# Shaping a minibinder's interface with an NYN domain-containing protein

The target is an NYN domain-containing protein.

Target sequence: MFYRDERLALFIDGSNLYAAAKSLGFDIDYKLLRQEFMRRGKLLRAFYYTALLENDDYSPIRPLVDWLHYNGFTMVTKPAKEFTDSQGRRKVKGNMDIELTVDAMEIASHVDHIVLFSGDGDFRPLVEALQRKGVRVSVCSTIRSQPPMIADELRRQADNFIELDELREVVGRPPREDRPSRATSEEELADEG

Starting binder sequence: DIDEKIKAFEESLEIVLKLPEEARDEALELYENMVDYYIEEADLSPEQQKRLDEIEERIRKAR

Folding the sequences together gives this model.
């Protein structure tokens, strides 16, 4: 349940949310995601956490960080540790749980409602701590994937559960097979606009 | 400047495509979001549009 005048913040566990949307077969349009939650309350802050994208002195995601900031997201990153598995595939080790948790606890006195975009059960203690500070906590993930992305203890702790698949029609990008080529899309936009 | 942003886009994409698959795919979804924004909001020359189209095609093939 959302109240139009409540102070709202979004906390996005980037890799977890990506995996959830991917398991449901859609891509998220982050501009639409922000717009939807701006309709639901007074959106004060939106944070995106990822450890996946810095591995050297140069950040390959700098243009993305700048674009997200321009569009109302604060992207929080850290260097991730890379390793090679037994099949020669490169993997990333690291997560942003601590950074997200510290930030959420610091903003708690300034907001009425937090939406946590993660199904990771390790966040159950954060949700309880925020609730003890008088903050309502919604969790957005999915039970409809195989396996479900939402941990039972996290869903039980949250004040609300938001099924990500129910947001598809509002915040989803079109399926790739249905997206026109850039040239065709340009003409269609100009004609309708 | 739009040309500077597209140049930075092209250069950073080369590095992103070399990331481990999971990190690469997350970053590429966000890159598609960014490309769509510039297509929708910016006044692009035909040359600028072509460069962004090439970026989008590379992302599509990699995902």
């Amino acid at each position: 349940m959302f109240y139009r005048d409540e102070r709202l913040a979004l906390f996005i566990d980037g890799s977890n949310l990506y995996a959830a949307a991917k398991s449901l077969g859609f891509d998220i349009d982050y501009k639409l995601l922000r717009q939807e939650f701006m309709r639901r309350g007074k959106l004060l802050r939106a944070f995106y956490y990822t450890a996946l994208l810095e591995n050297d002195d140069y950040s390959p995601i700098r243009p993305l960080v700048d674009w997200l900031h321009y569009n109302g997201f604060t992207m929080v990153t850290k260097p991730a540790k890379e390793f090679t598995d037994s099949q020669g595939r490169r993997k990333v080790k690291g997560n942003m749980d601590i950074e997200l948790t510290v930030d959420a606890m610091e903003i708690a006195s300034h907001v009425d409602h937090i939406v946590l975009f993660s199904g990771d059960g390790d966040f159950r203690p954060l949700v309880e701590a925020l609730q003890r500070k008088g903050v309502r906590v919604s969790v957005c993930s999915t039970i409809r994937s195989q396996p479900p992305m939402i941990a039972d203890e996290l869903r039980r702790q949250a004040d609300n559960f938001i099924e990500l698949d129910e947001l598809r029609e509002v915040v989803g990008r079109p399926p790739r097979e249905d997206r026109p080529s850039r040239a065709t899309s340009e003409e269609e936009l100009a004609d309708e606009g | 400047d739009i040309d500077e942003k597209i140049k930075a886009f092209e250069e950073s994409l080369e590095i992103v495509l070399k990331l481990p698959e999971e990190a690469r795919d997350e970053a590429l979804e966000l890159y598609e979001n960014m490309v769509d924004y510039y297509i929708e909001e910016a006044d692009l020359s035909p040359e600028q549009q072509k460069r962004l189209d090439e970026i989008e095609e590379r992302i599509r093939k990699a995902r």

All structures here are computed models, and the binding outcomes are predictions drawn from them, not measurements.

## The middle of helix 2 and neighboring helix 3

Following the binder swap M34K, the complex shows greatly impaired predicted binding. In the starting design, our first parent, M34 of helix 2 rests against target P63, L64 and W67. The mutant cannot be placed reliably, but a charge probably suits this hydrophobic patch poorly.

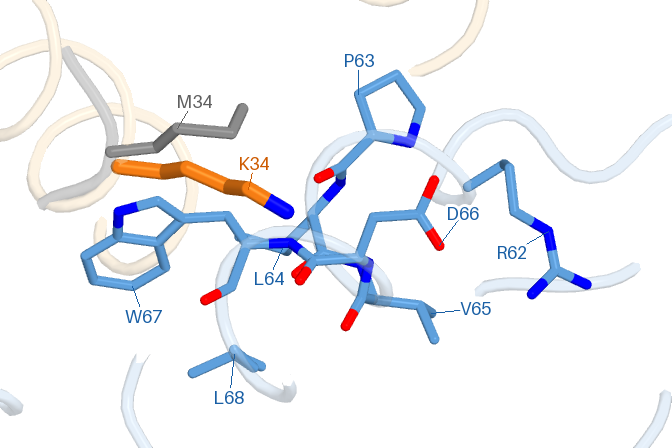
M34K laid onto the parent's pose, with the old side chain gray, the new one orange and target residues, including P63, L64 and W67, blue. Each close-up shows one of several predicted models, with close polar atoms joined by dashes; only those that persist from model to model count as bonds in the text.

After E32Y and N33G, the binder shows a large loss in predicted affinity. The parent's E32 forms a salt bridge with target R173, while its N33 hydrogen-bonds to the target backbone at I28 and Y30. Glycine cannot make those side-chain bonds and may loosen helix 2, but the mutant's placement is uncertain and neither swap is isolated.

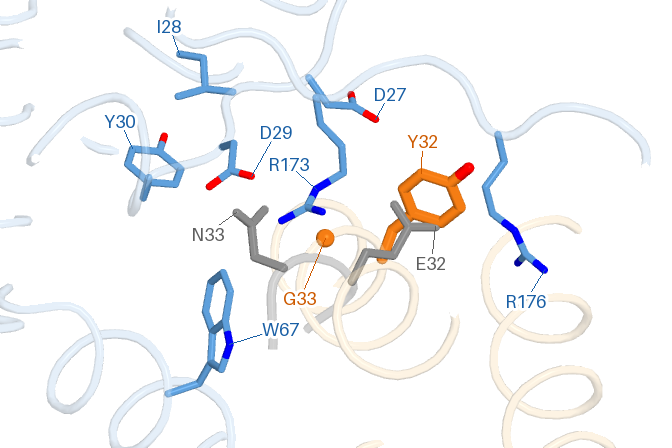
E32Y and N33G near target I28, Y30, W67 and R173.

Binding is next evaluated for E32L with R60E, which are predicted to help greatly. Binder L32 keeps contact with target R173 and removes a negative charge beside target D27. On helix 3, where R60 has no lasting contact, E60 gains a salt bridge to R173, though it too lies near D27. This mutant becomes the parent.

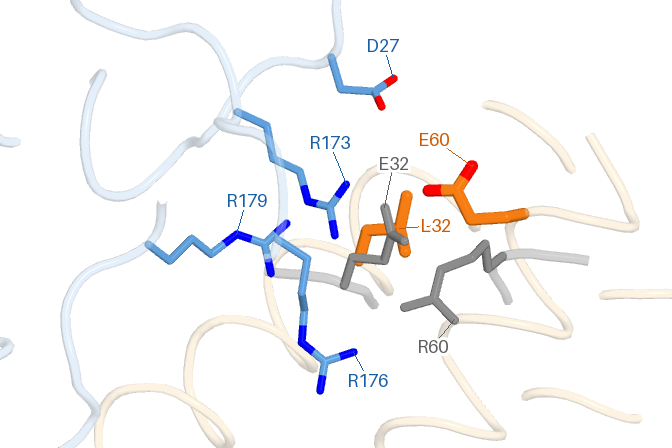
E32L and R60E beside target D27, R173, R176 and R179.

## Along helix 2 and the charged edges

With A23I and E60R, the binder is predicted to bind less tightly. On helix 2, I23 keeps alanine's contact with target L52 and adds V92. Binder R60 gives up the bridge to target R173 and sits against R176. Repulsion between arginines could outweigh the added packing, though either swap may be responsible.

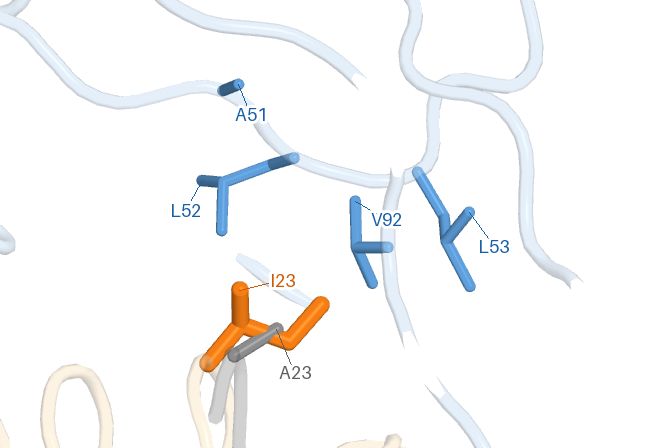
A23I near target L52, L53 and V92.

If E26F is introduced, the predicted verdict is severe impairment. The parent's E26, on helix 2, hydrogen-bonds to target Y48, T50 and the backbone of S15. Phenylalanine touches the same residues but makes none of these bonds, suggesting that filling this site cannot replace satisfying its polar groups.

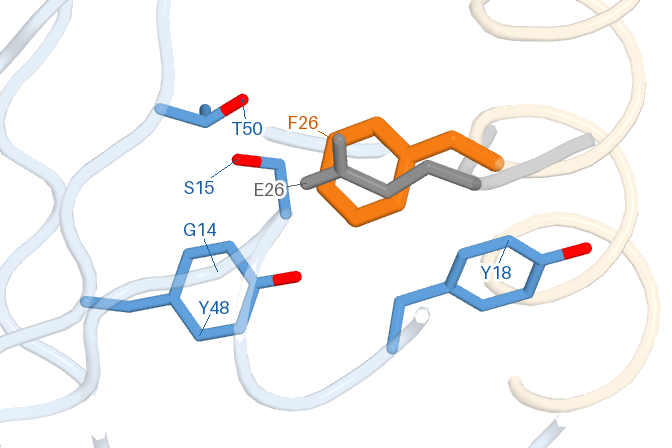
E26F among target G14, S15, Y18, Y48 and T50.

Once I39E is introduced, the modeled binder is neither tighter nor weaker. Late in helix 2, I39 only grazes target R176 and R182. Glutamate gains a salt bridge to target R179, but binder E60 loses its bridge to target R173, so the changes may cancel. The parent keeps I39.

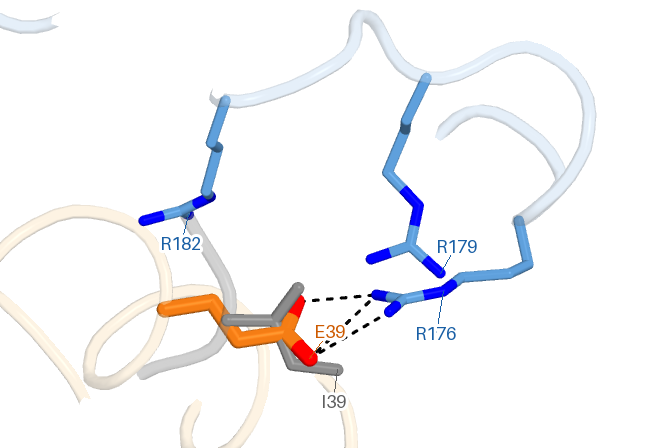
I39E near target R176, R179 and R182.

Following E22D and L32N, both on helix 2, predicted binding falls sharply. The shorter D22 loses the salt bridge that E22 makes with target K91. Binder N32 still meets target R173, but offers less nonpolar surface than leucine. Either change could be costly.

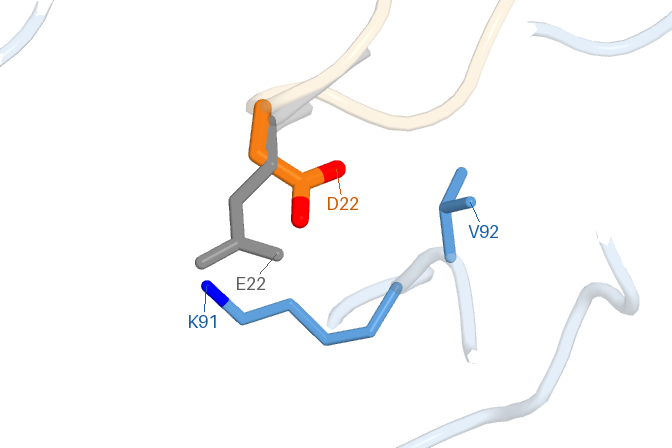
E22D beside target K91 and V92.

After K18V and D36A, expected affinity is far below the parent's. Position 18 of helix 1 keeps its hydrogen bond to target R90, which runs through the backbone. On helix 2, alanine removes D36's salt bridges to target R173 and R179. That makes D36A the likelier cause, although it is not tested alone.

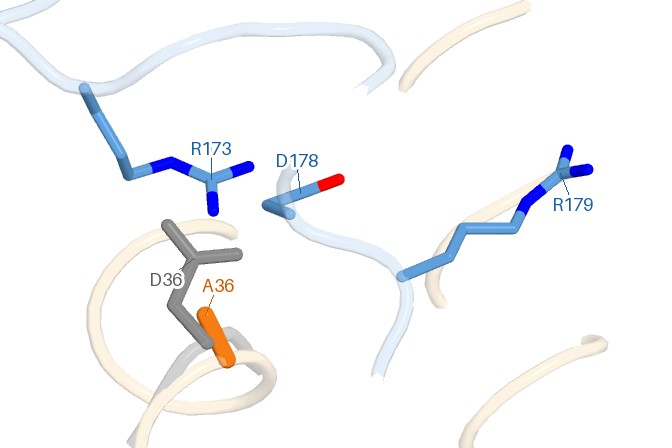
D36A near target R173, D178 and R179.

Binding is evaluated for the reversion L32E, which is predicted to hurt badly. Binder E32 forms salt bridges with target R173, R176 and R179, yet it returns a negative charge beside target D27, and binder D36 loses its bridge to R179. Repulsion and competition among acids may explain why new salt bridges do not pay. This single swap shows that leucine is favored over glutamate here.

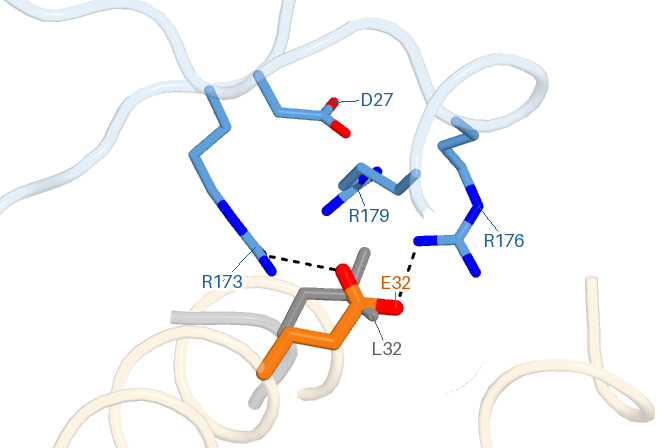
L32E among target D27, R173, R176 and R179.

With E21Q, L30M, E40D and Q49M, the modeled binder appears to bind less tightly. On helix 2, position 21 makes no steady contact either way, and M30 keeps leucine's contacts with target Y30, Y48 and L64 while adding L68. The shorter D40 loses a salt bridge to target K31, and M49 on helix 3 loses a hydrogen bond to target R182. These polar losses may account for the decline.

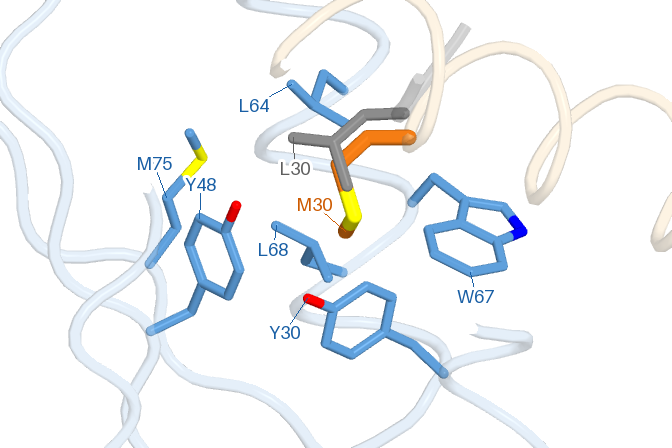
L30M among target Y30, Y48, L64 and L68.

## Helices 1 and 2 around target P60 and L64

If I15Y is introduced, the predicted verdict is improvement. On helix 1, I15 touches target P60, while the larger tyrosine reaches I61 as well. Broader nonpolar contact plausibly explains the gain, and Y15 passes into the new parent.

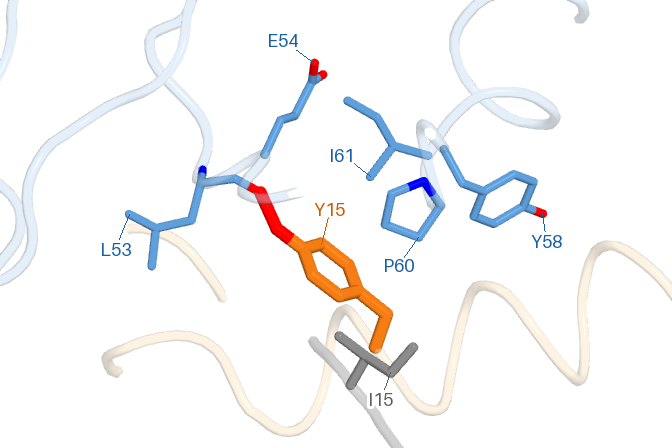
I15Y near target L53, Y58, P60 and I61.

Once S12G, D25N, M34R and A62N are introduced, the design is predicted to become a much weaker binder. Its G12 loses serine's hydrogen bond to the backbone of target P60, and its R34 brings a charge against target L64 and W67, echoing M34K. Both are likelier causes than binder N25, which still meets target Y18, or position 62 of helix 3, which has no steady contact before or after.

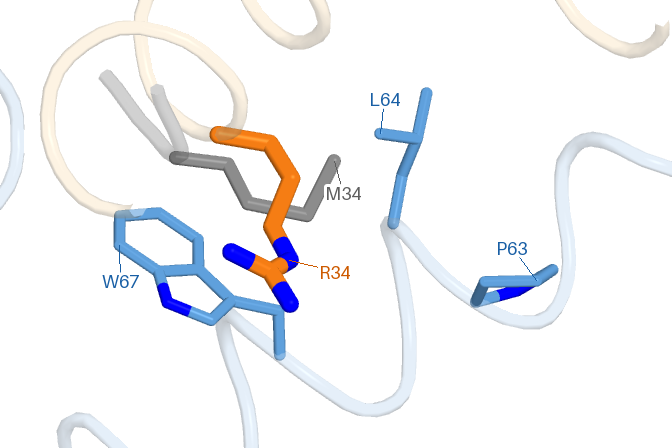
M34R beside target P63, L64 and W67.

Following S12A alone, the complex shows impaired predicted binding. Alanine touches target P60 but has no hydroxyl to bond with its backbone, and the contact with target P63 disappears. Binder Y15 also loses touch with target I61, so serine may help position helix 1.

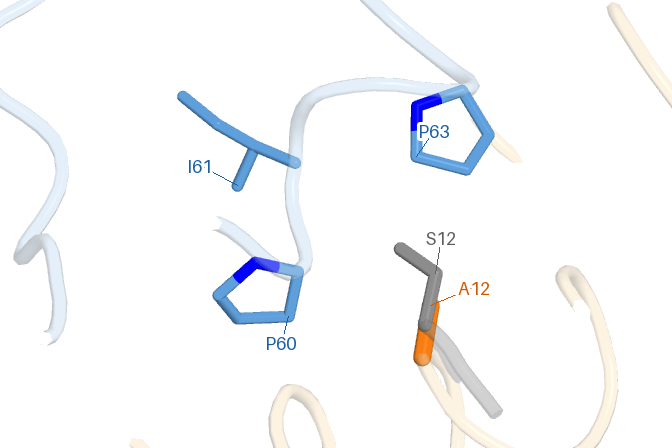
S12A near target P60, I61 and P63.

After K18G, L19M, A27Y and M34V, the binder shows a gain in predicted affinity over the parent. On helix 2, A27 has no lasting contact, whereas Y27 nestles against target T50, I61, L64 and M75 and hydrogen-bonds to the backbone of A51. This is the likeliest source of the gain, though no mutant isolates it.

Binder G18 keeps the backbone bond to target R90, while M19 in the following loop only brushes target L53, which leucine contacts more fully. Binder V34 stays hydrophobic against target L64 and W67. All four swaps are carried forward.

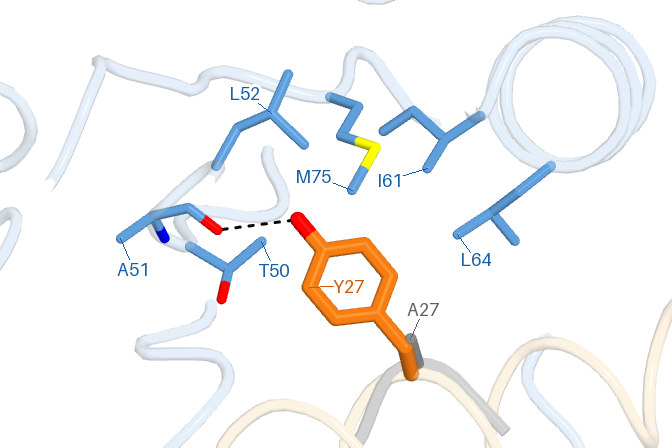
A27Y among target T50, A51, I61, L64 and M75.

Binding is evaluated for A8F, Y15F, E26D and I39H, which together are predicted to hurt. On helix 1, F8 gains packing against target R62 and P63, but F15 loses the hydrogen bond that this parent's Y15 makes to the backbone of target L53. On helix 2, D26 still bonds to target Y48 and T50 but no longer to the S15 backbone, and H39 loses isoleucine's contact with target R176. The lost bonds may outweigh the added packing, and the parent stays.

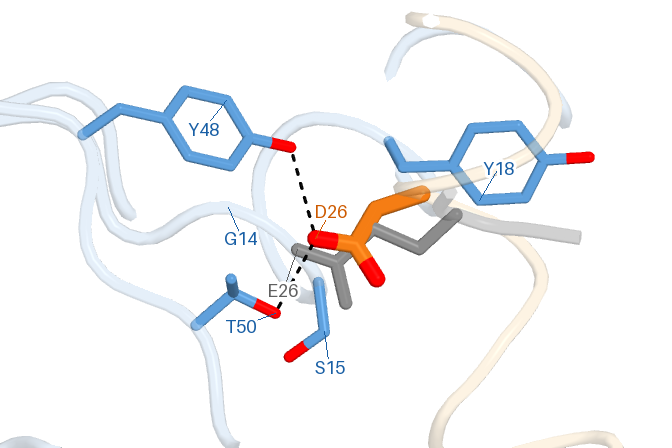
E26D among target S15, Y18, Y48 and T50.

## The whole interface

The best design carries I15Y, K18G, L19M, A27Y, E32L, M34V and R60E. It is predicted to bind far better than the starting design, and its interface is modeled with confidence.

Final binder sequence: DIDEKIKAFEESLEYVLGMPEEARDEYLELYLNVVDYYIEEADLSPEQQKRLDEIEERIEKAR

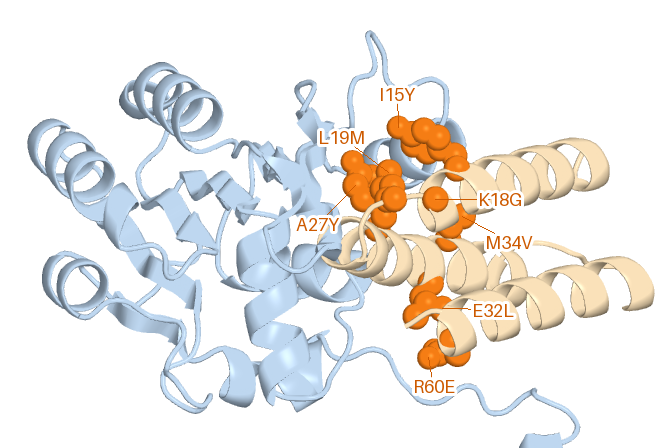
The final complex, with the target pale blue, the binder pale orange and side chains that differ from the start shown as orange spheres.

The predictions favor an interface carried by binder helix 2. Glutamate at 26 satisfies target S15, Y48 and T50, while asparagine at 33 bonds to the target backbone. Hydrophobic side chains at binder positions 30 and 34, probably helped by tyrosine at 27, cover the patch around target L64. On helix 1, serine at 12 and tyrosine at 15 combine packing with hydrogen bonds to the target backbone.

At the charged edge, the predictions favor leucine at binder position 32 and, less certainly, acids at 36, 40 and 60 near the target's basic residues. They disfavor phenylalanine at 26, alanine at 12, positive charge at 34 and glutamate at 32. Shortening a contacting glutamate to aspartate also looks risky, although that evidence comes only from mutants with several swaps.